# Mutating a nanobody against an ATP-cone domain-containing protein

The target was an ATP-cone domain-containing protein from the Microgenomates group.

Target sequence: MDLQVQKKDGTLQPFDRSKISAGVMRSGAGIEEAENVTGQVETWAQGAAQNGVVGATELRAKVLEVLKTVNPTAGTAFESYQKPVVEPVEPESQPQV

Starting nanobody, numbered sequentially along its chain: DVQLVESGGGLVQPGGSLRLSCAASGRTFSLSSMGWFRQAPGKEREFIGAIRLSSGKPYYAVSEKGRFTISRDNSKNTLYLQMNSLRPEDTAVYYCAAESADSGEDGDIFFQYWGQGTLVTVSS

This is the structural model for those sequences.
């Protein structure tokens, strides 16, 4: 299980389950969901790796794909980590109908 | 650029307590989360927990419930890990890590910033 992740700059880092779990939980998923996602992603990565290496972009895309299936709300949050909460005009803030 | 510096590690007897600190400096306004990981000798790195900086709300991995507590200074640049009832199996290098709001850009897909780690040894 000596998977490596190749970053966009070409450097390699070890595949790190704990970072995947942490990122999934940051998106709002619970620990059981995070472990489920991490396990599915690891199994996929073992099959997709070439000479023990998987690309970071591919890995992120797979995490998102699996997370959206397991917890769609967390998947949306994962996809938009950088986006702030936007409050221009919200349905909840509309006058009573 | 964000720099993270851990402190508070050391030798402690079983059953003891220790509080780790992590000071963040640099472009800290871009951070969305700060958290703690650890790596024991010969084991894979383990996520302990983190705090969302916007809300102050912590989230924890499944580990020894109730023994570890994550908190932050209201200045928002210092993260703490309070560890109680320490056991020899808690011996590890403890890392502070942070995630930027721009986390989708580089090859490291989560928690882009890391301290150098602080060693905690639990031994009689």
């Amino acid at each position: 299980m000596d998977l490596q992740v190749q970053k966009k700059d070409g450097t390699l880092q070890p595949f790190d389950r704990s970072k995947i779990s942490a990122g999934v939980m940051r998106s709002g998923a619970g620990i059981e969901e995070a472990e489920n996602v991490t396990g599915q992603v690891e199994t996929w990565a073992q099959g997709a790796a070439q000479n023990g290496v998987v690309g970071a972009t591919e890995l992120r895309a797979k995490v998102l794909e699996v997370l959206k299936t397991v917890n769609p709300t967390a998947g949306t949050a994962f996809e938009s980590y950088q986006k702030p909460v936007v409050e221009p005009v919200e349905p909840e803030s509309q006058p009573q109908v | 650029d964000v720099q993270l510096v851990e402190s508070g590690g050391g030798l402690v007897q079983p059953g003891g307590s220790l509080r780790l600190s992590c000071a963040a400096s640099g472009r800290t306004f871009s951070l969305s989360s700060m958290g703690w990981f650890r790596q024991a000798p010969g084991k894979e790195r383990e996520f302990i927990g983190a705090i969302r900086l916007s809300s102050g709300k912590p989230y924890y991995a499944v580990s020894e419930k109730g023994r570890f507590t994550i908190s932050r200074d209201n200045s928002k640049n210092t993260l703490y890990l309070q560890m109680n009832s320490l056991r020899p199996e808690d011996t590890a290098v403890y890392y502070c890590a942070a995630e930027s709001a721009d986390s989708g850009e580089d090859g490291d897909i989560f928690f882009q910033y890391w301290g150098q780690g602080t060693l905690v040894t639990v031994s009689s």

All structures and outcomes here came from computed predictions, and no affinity was measured.

## 1. Serine 32 to isoleucine and aspartate 106 to asparagine

Mutating serine 32 to isoleucine in CDR1 and aspartate 106 to asparagine in CDR3 was predicted to boost binding over the starting nanobody. Ser32 had hydrogen-bonded to target Arg26, whereas the larger, nonpolar isoleucine lay against both Arg26 and Tyr81. Position 106, previously without a stable contact, gained a backbone-to-backbone hydrogen bond with target Lys8. Either mutation could have been responsible, and both were carried forward as the reference for comparison.

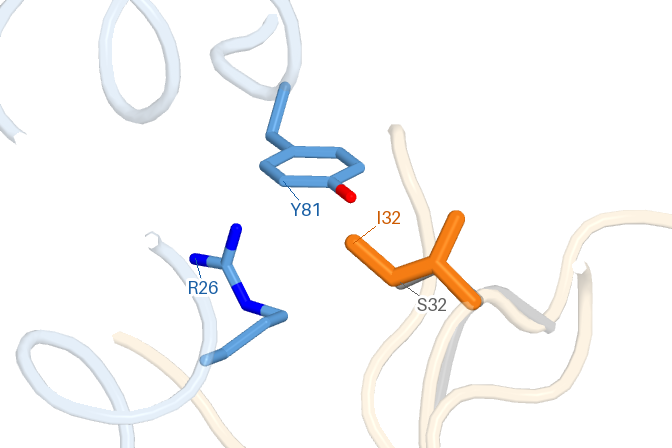
Serine 32 to isoleucine beside target Arg26 and Tyr81, with the old binder overlaid on the new pose (old side chain gray, new orange, target blue). Dashes in these pictures mark polar contacts in a single prediction; the text goes by what most predictions agree on, which may be fewer bonds.

## 2. Isoleucine 109 to glutamate

Changing isoleucine 109 to glutamate in CDR3 left predicted affinity about the same. Isoleucine had rested against target Leu59 and Arg60, while glutamate gave up Leu59 and formed a salt bridge with Arg60. The charge pairing may have offset the lost nonpolar contact. The reference kept Ile109.

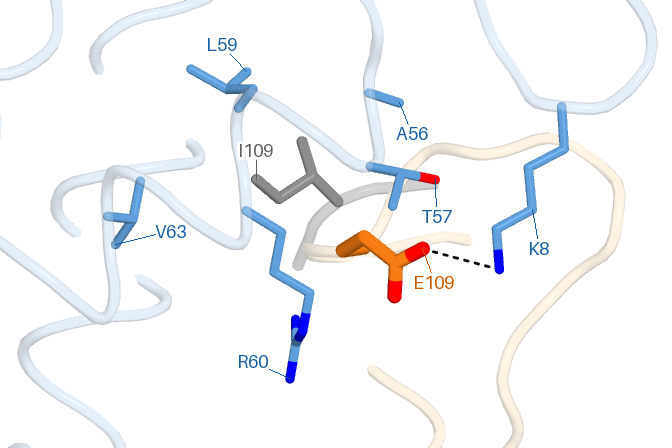
Isoleucine 109 to glutamate, with target residues including Leu59 and Arg60.

## 3. Glutamate 99 to arginine

With glutamate 99 mutated to arginine, the design ranked far lower and was dropped. This CDR3 glutamate had formed a salt bridge with target Arg26, so the mutation probably replaced attraction with repulsion. The variant could not be placed reliably on the target, leaving its contacts unknown.

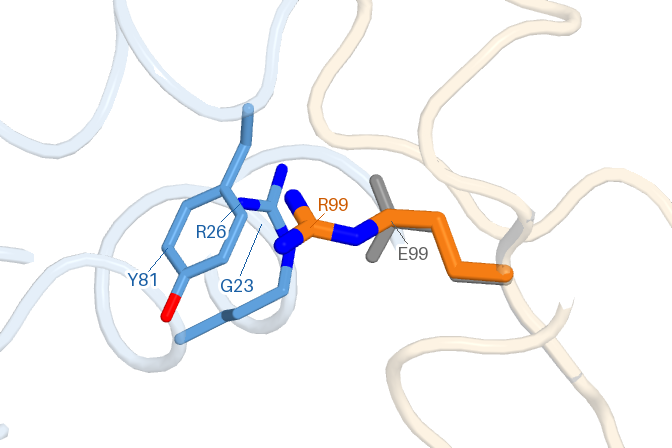
Glutamate 99 to arginine, overlaid on the earlier pose near target Gly23, Arg26 and Tyr81.

## 4. Phenylalanine 110 to tyrosine

Mutating phenylalanine 110 to tyrosine was expected neither to help nor to hurt. This CDR3 ring had nestled among target Lys19, Ile20, Gly23, Val63 and Phe78, all in helices. Tyrosine retained the packing with Ile20, Gly23 and Phe78, and its backbone hydrogen-bonded to Lys19. The site seemed to accept either aromatic ring, and Phe110 stayed.

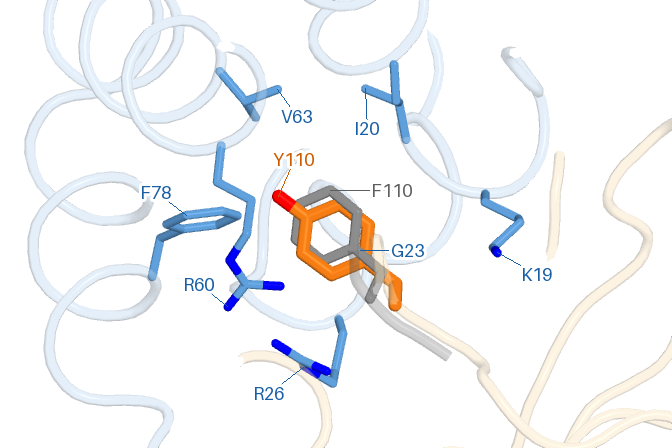
Phenylalanine 110 to tyrosine among target residues including Lys19, Ile20, Gly23 and Phe78.

## 5. Asparagine 106 to aspartate

Returning asparagine 106 to aspartate produced a design that ranked level with the reference. The backbone hydrogen bond to target Lys8 disappeared, and aspartate only grazed Lys7 and Lys8. Because undoing this mutation cost little, Ile32 probably accounted for the gain in design 1. The reference retained Asn106.

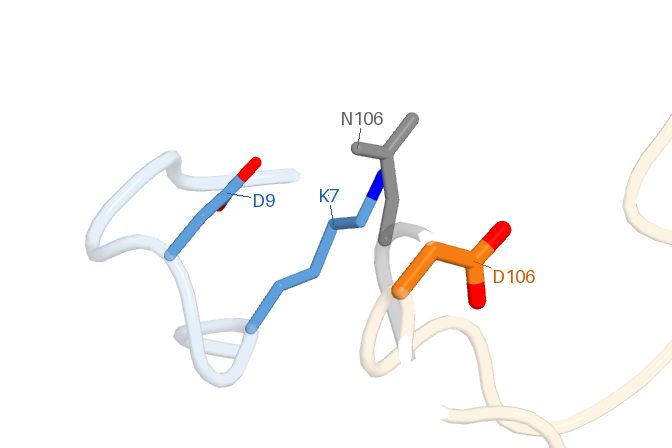
Asparagine 106 to aspartate near target Lys7 and Asp9.

## 6. Alanine 101 to lysine

Predicted affinity was higher after mutating alanine 101 to lysine in CDR3, and this design became the reference. Alanine had brushed target Tyr81, Gln82 and Lys83, while lysine made only marginal contact with Tyr81. These contacts did not explain the improvement.

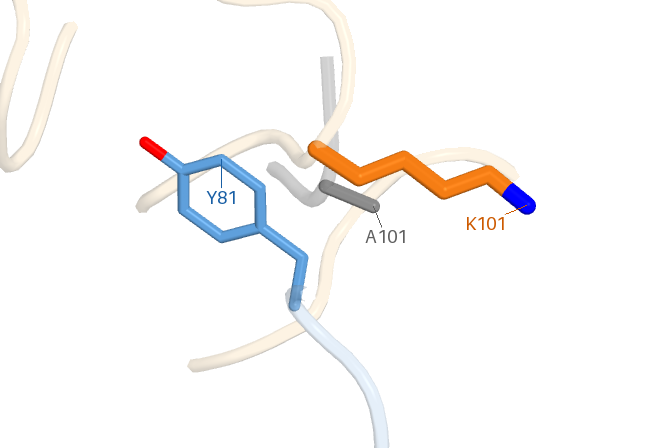
Alanine 101 to lysine beside target Tyr81.

## 7. Phenylalanine 110 to asparagine and phenylalanine 111 to leucine

Together, phenylalanine 110 to asparagine and phenylalanine 111 to leucine were predicted to diminish binding sharply. In the reference, Phe110 had filled the site around target Ile20, Gly23 and Phe78, and Phe111 had covered target Ala22. No dependable pose emerged for the variant. Removing both CDR3 rings probably sacrificed important nonpolar packing, although their separate effects could not be distinguished. Neither mutation was kept.

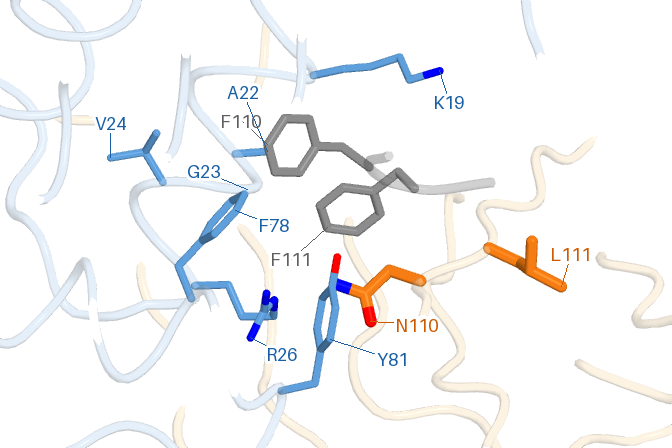
Phenylalanine 110 to asparagine and phenylalanine 111 to leucine, overlaid on the earlier pose near target Ala22, Gly23 and Phe78.

## 8. Arginine 52 to leucine

Changing arginine 52 to leucine in CDR2 made little difference to the ranking. Arginine had hydrogen-bonded to the backbone of target Met25 and Arg26, whereas leucine leaned against Arg26. Elsewhere, binder Asn106 gained hydrogen bonds to target Asp9, and binder Ile32 lost contact with target Tyr81. The gains and losses may have balanced, and Arg52 remained.

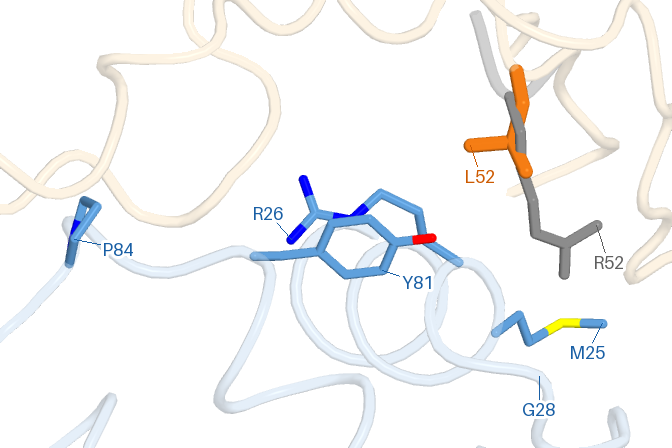
Arginine 52 to leucine near target Met25, Arg26 and Gly28.

## 9. Lysine 57 to serine and aspartate 108 to asparagine

The design combining lysine 57 to serine with aspartate 108 to asparagine ranked higher and became the reference. Position 57, in CDR2, had no lasting target contact before or after. In CDR3, Asp108 had only skimmed the target, but Asn108 hydrogen-bonded to target Lys7 and, through its backbone, to Arg60. Neighboring binder Ile109 also reached target Val5. The contacts suggested a better-seated loop, though neither mutation was tested alone.

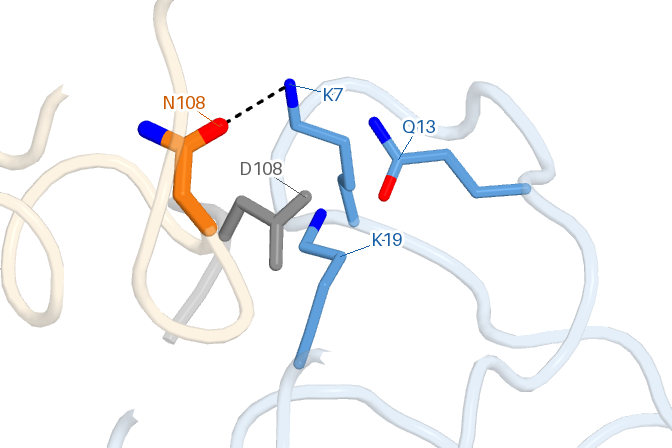
Aspartate 108 to asparagine with target Lys7, Gln13 and Lys19.

## 10. Isoleucine 32 to serine

Reverting isoleucine 32 to serine was expected to hurt, so Ile32 stayed. Serine recovered its hydrogen bond to target Arg26 but surrendered the packing against Arg26 and Tyr81. Alongside designs 1 and 5, this suggested that covering those side chains was worth more than the polar bond. Although arginine ends in a charge, its hydrocarbon stem can support nonpolar contact.

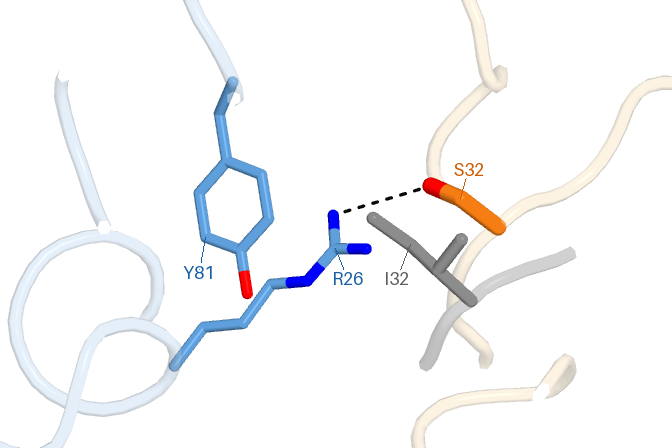
Isoleucine 32 to serine beside target Arg26 and Tyr81.

## 11. Asparagine 108 to leucine

Mutating asparagine 108 to leucine lowered predicted affinity. Leucine, whose side chain cannot hydrogen-bond, lost the link to target Lys7 and settled against Thr57 and Arg60 in a shifted pose. Binder Ile109 and Phe111 also lost their backbone hydrogen bonds to target Lys19, although Phe110 gained one. Asparagine may have helped position this whole stretch of CDR3, and it was retained.

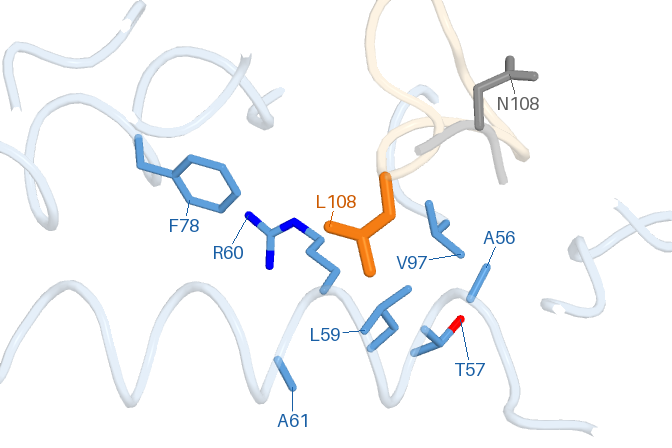
Asparagine 108 to leucine near target Thr57 and Arg60, with the old binder overlaid on the new pose.

## 12. Arginine 52 to aspartate and glycine 107 to tyrosine

Pairing arginine 52 to aspartate with glycine 107 to tyrosine gave a design that ranked far lower. Asp52 traded arginine's bonds to the target backbone for a salt bridge with Arg26. Tyr107 pressed against target Arg60, where glycine had only lightly touched Lys7, Lys8 and Ala56. However, the pose moved, separating binder Ile32, Asn108 and Ile109 from target Tyr81, Lys7 and Val5, respectively. Those losses probably outweighed the new contacts. Either mutation could have caused them, and both were discarded.

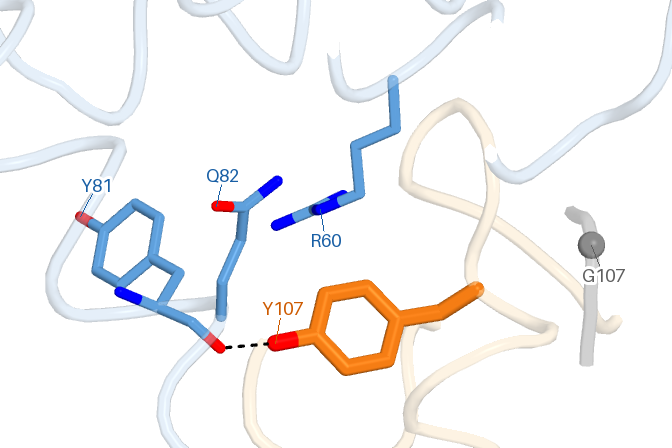
Glycine 107 to tyrosine near target Arg60, Tyr81 and Gln82, with the old binder overlaid on the new pose.

## 13. Serine 103 to arginine

Serine 103 to arginine, in CDR3, was predicted to diminish binding greatly and was not kept. Serine had scarcely met target Arg60. Arginine hydrogen-bonded to the backbone of target Gln82 but crowded its positive charge against Arg60, while binder Asn108 and Ile109 lost contacts. Repulsion and added bulk may both have disturbed the loop.

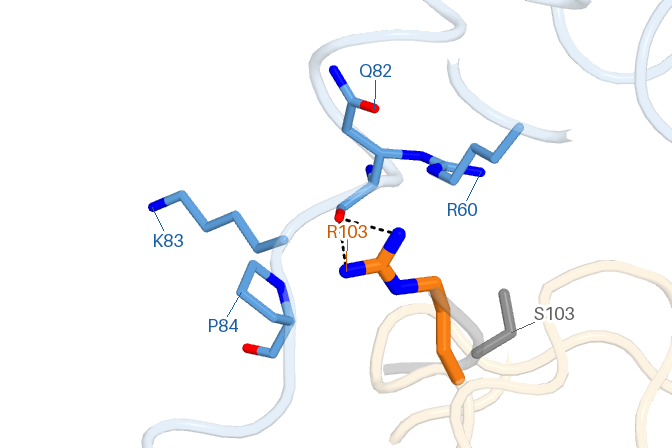
Serine 103 to arginine with target Arg60, Gln82, Lys83 and Pro84.

## 14. Glutamate 99 to lysine

Predicted affinity was far lower with glutamate 99 changed to lysine. The mutation removed the acidic partner of target Arg26, and the resulting pose was too uncertain to interpret. Lysine thus echoed arginine in design 3, supporting the inference that a positive charge was poorly suited here. The reference kept Glu99.

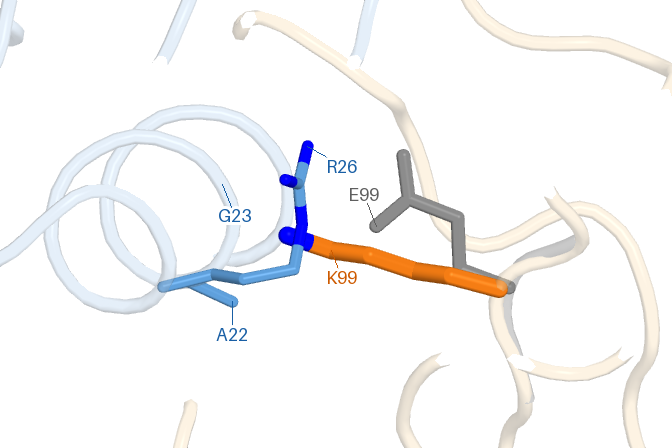
Glutamate 99 to lysine, overlaid on the earlier pose near target Ala22, Gly23 and Arg26.

## 15. Tyrosine 59 to lysine and phenylalanine 111 to tyrosine

Combining tyrosine 59 to lysine with phenylalanine 111 to tyrosine left predicted binding essentially unchanged. In CDR2, Lys59 preserved tyrosine's contact with target Arg26 but not Met25. Tyr111 kept the original contacts with target Lys19 and Ala22 and added a hydrogen bond to Arg26. The mutations may have been individually neutral or may have canceled out, and neither was adopted.

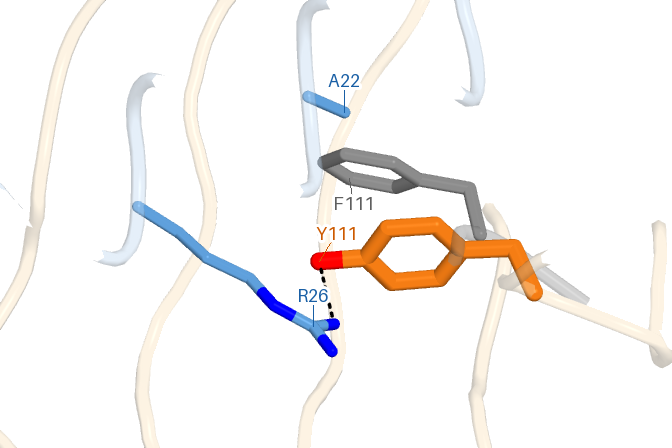
Phenylalanine 111 to tyrosine beside target Ala22 and Arg26.

## 16. Arginine 52 to isoleucine

Changing arginine 52 to isoleucine was expected to hurt, and the reference stood. Hydrogen bonds to the backbone of target Met25 and Arg26 gave way to packing against Arg26. Leucine had made the same exchange without penalty in design 8, so the lost bonds alone did not explain the result. Isoleucine's branching near the backbone, or the different reference, may have mattered.

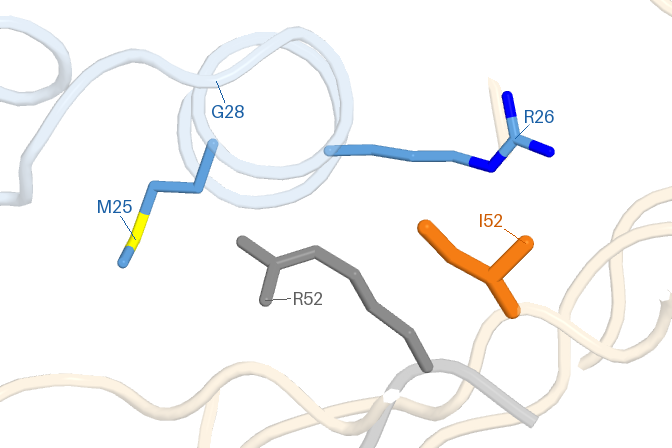
Arginine 52 to isoleucine with target Met25, Arg26 and Gly28.

## 17. Asparagine 108 to proline and phenylalanine 110 to asparagine

The design carrying asparagine 108 to proline and phenylalanine 110 to asparagine ranked far lower and was set aside. In an altered pose, Pro108 left target Lys7 and Arg60 for Gly23 and Phe78, which binder Phe110 had previously covered. Asn110 found no stable partner. As in design 7, losing this ring was a plausible cause, but a second mutation prevented firm attribution.

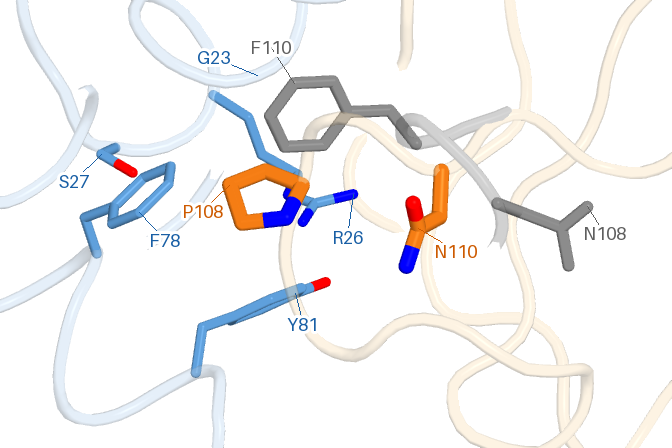
Asparagine 108 to proline and phenylalanine 110 to asparagine near target Gly23 and Phe78, with the old binder overlaid on the new pose.

## 18. Serine 103 to glycine

Mutating serine 103 to glycine was predicted to diminish binding, so serine stayed. Its faint contact with target Arg60 vanished. As with arginine at this position, binder Asn108 lost its backbone bond to Arg60 and Ile109 left target Val5. Since both larger and smaller replacements ranked lower, serine may have supported the loop's shape, which flexible glycine could have loosened.

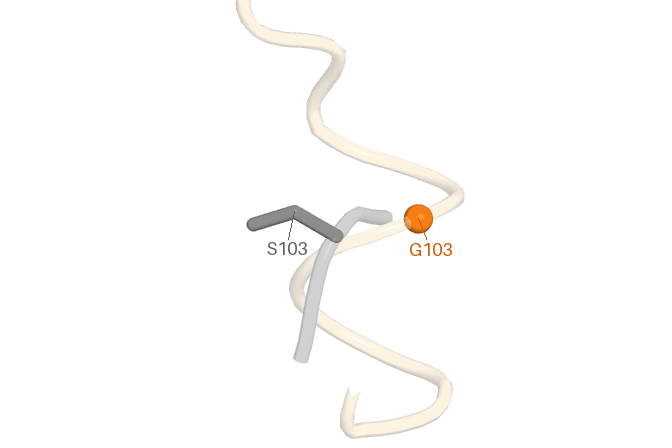
Serine 103 to glycine, with the old binder overlaid on the new pose and no target residue close enough to draw.

## The final design

Design 9 was the best overall and ranked far higher than the start, with moderate confidence in its predicted interface. It carried serine 32 to isoleucine, lysine 57 to serine, alanine 101 to lysine, aspartate 106 to asparagine and aspartate 108 to asparagine.

Final sequence: DVQLVESGGGLVQPGGSLRLSCAASGRTFSLISMGWFRQAPGKEREFIGAIRLSSGSPYYAVSEKGRFTISRDNSKNTLYLQMNSLRPEDTAVYYCAAESKDSGENGNIFFQYWGQGTLVTVSS

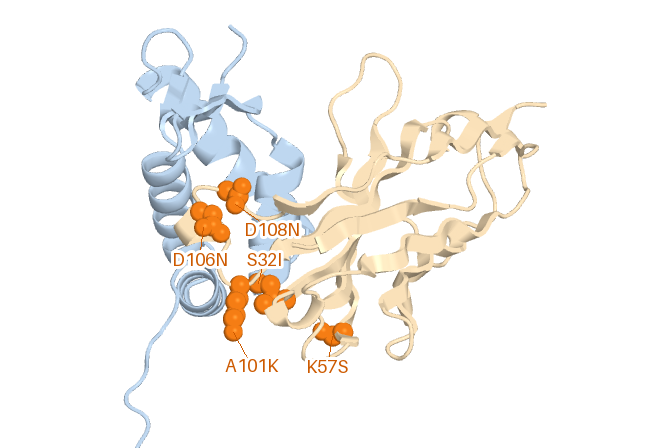
The final complex, with the target pale blue, the binder pale orange and side chains differing from the start as orange spheres.

## What the predictions favored

Around target Arg26, the predictions favored an acidic partner at binder position 99 and nonpolar bulk at 32 that also reached target Tyr81. Binder Arg52 bonded to the nearby target backbone, though leucine was tolerated. Framework Phe37, Phe47 and Trp114 covered the target helix from Ser18 to Met25, and Arg45 paired with target Asp16, but these positions were never varied.

In CDR3, the favored pattern was small residues at 103 and 107, a hydrogen-bonding asparagine at 108, and aromatic rings at 110 and 111 against the target's helices. Evidence for needing the rings or Gly107 came only from paired mutations. Position 109 accepted either isoleucine or glutamate beside target Arg60.

The predictions argued most clearly against positive charge at binder position 99 and arginine at 103, each facing a target arginine. They also disfavored serine at 32, isoleucine at 52, glycine at 103 and leucine at 108. Preserving the seating of CDR3 appeared to matter more than adding an isolated salt bridge or hydrogen bond.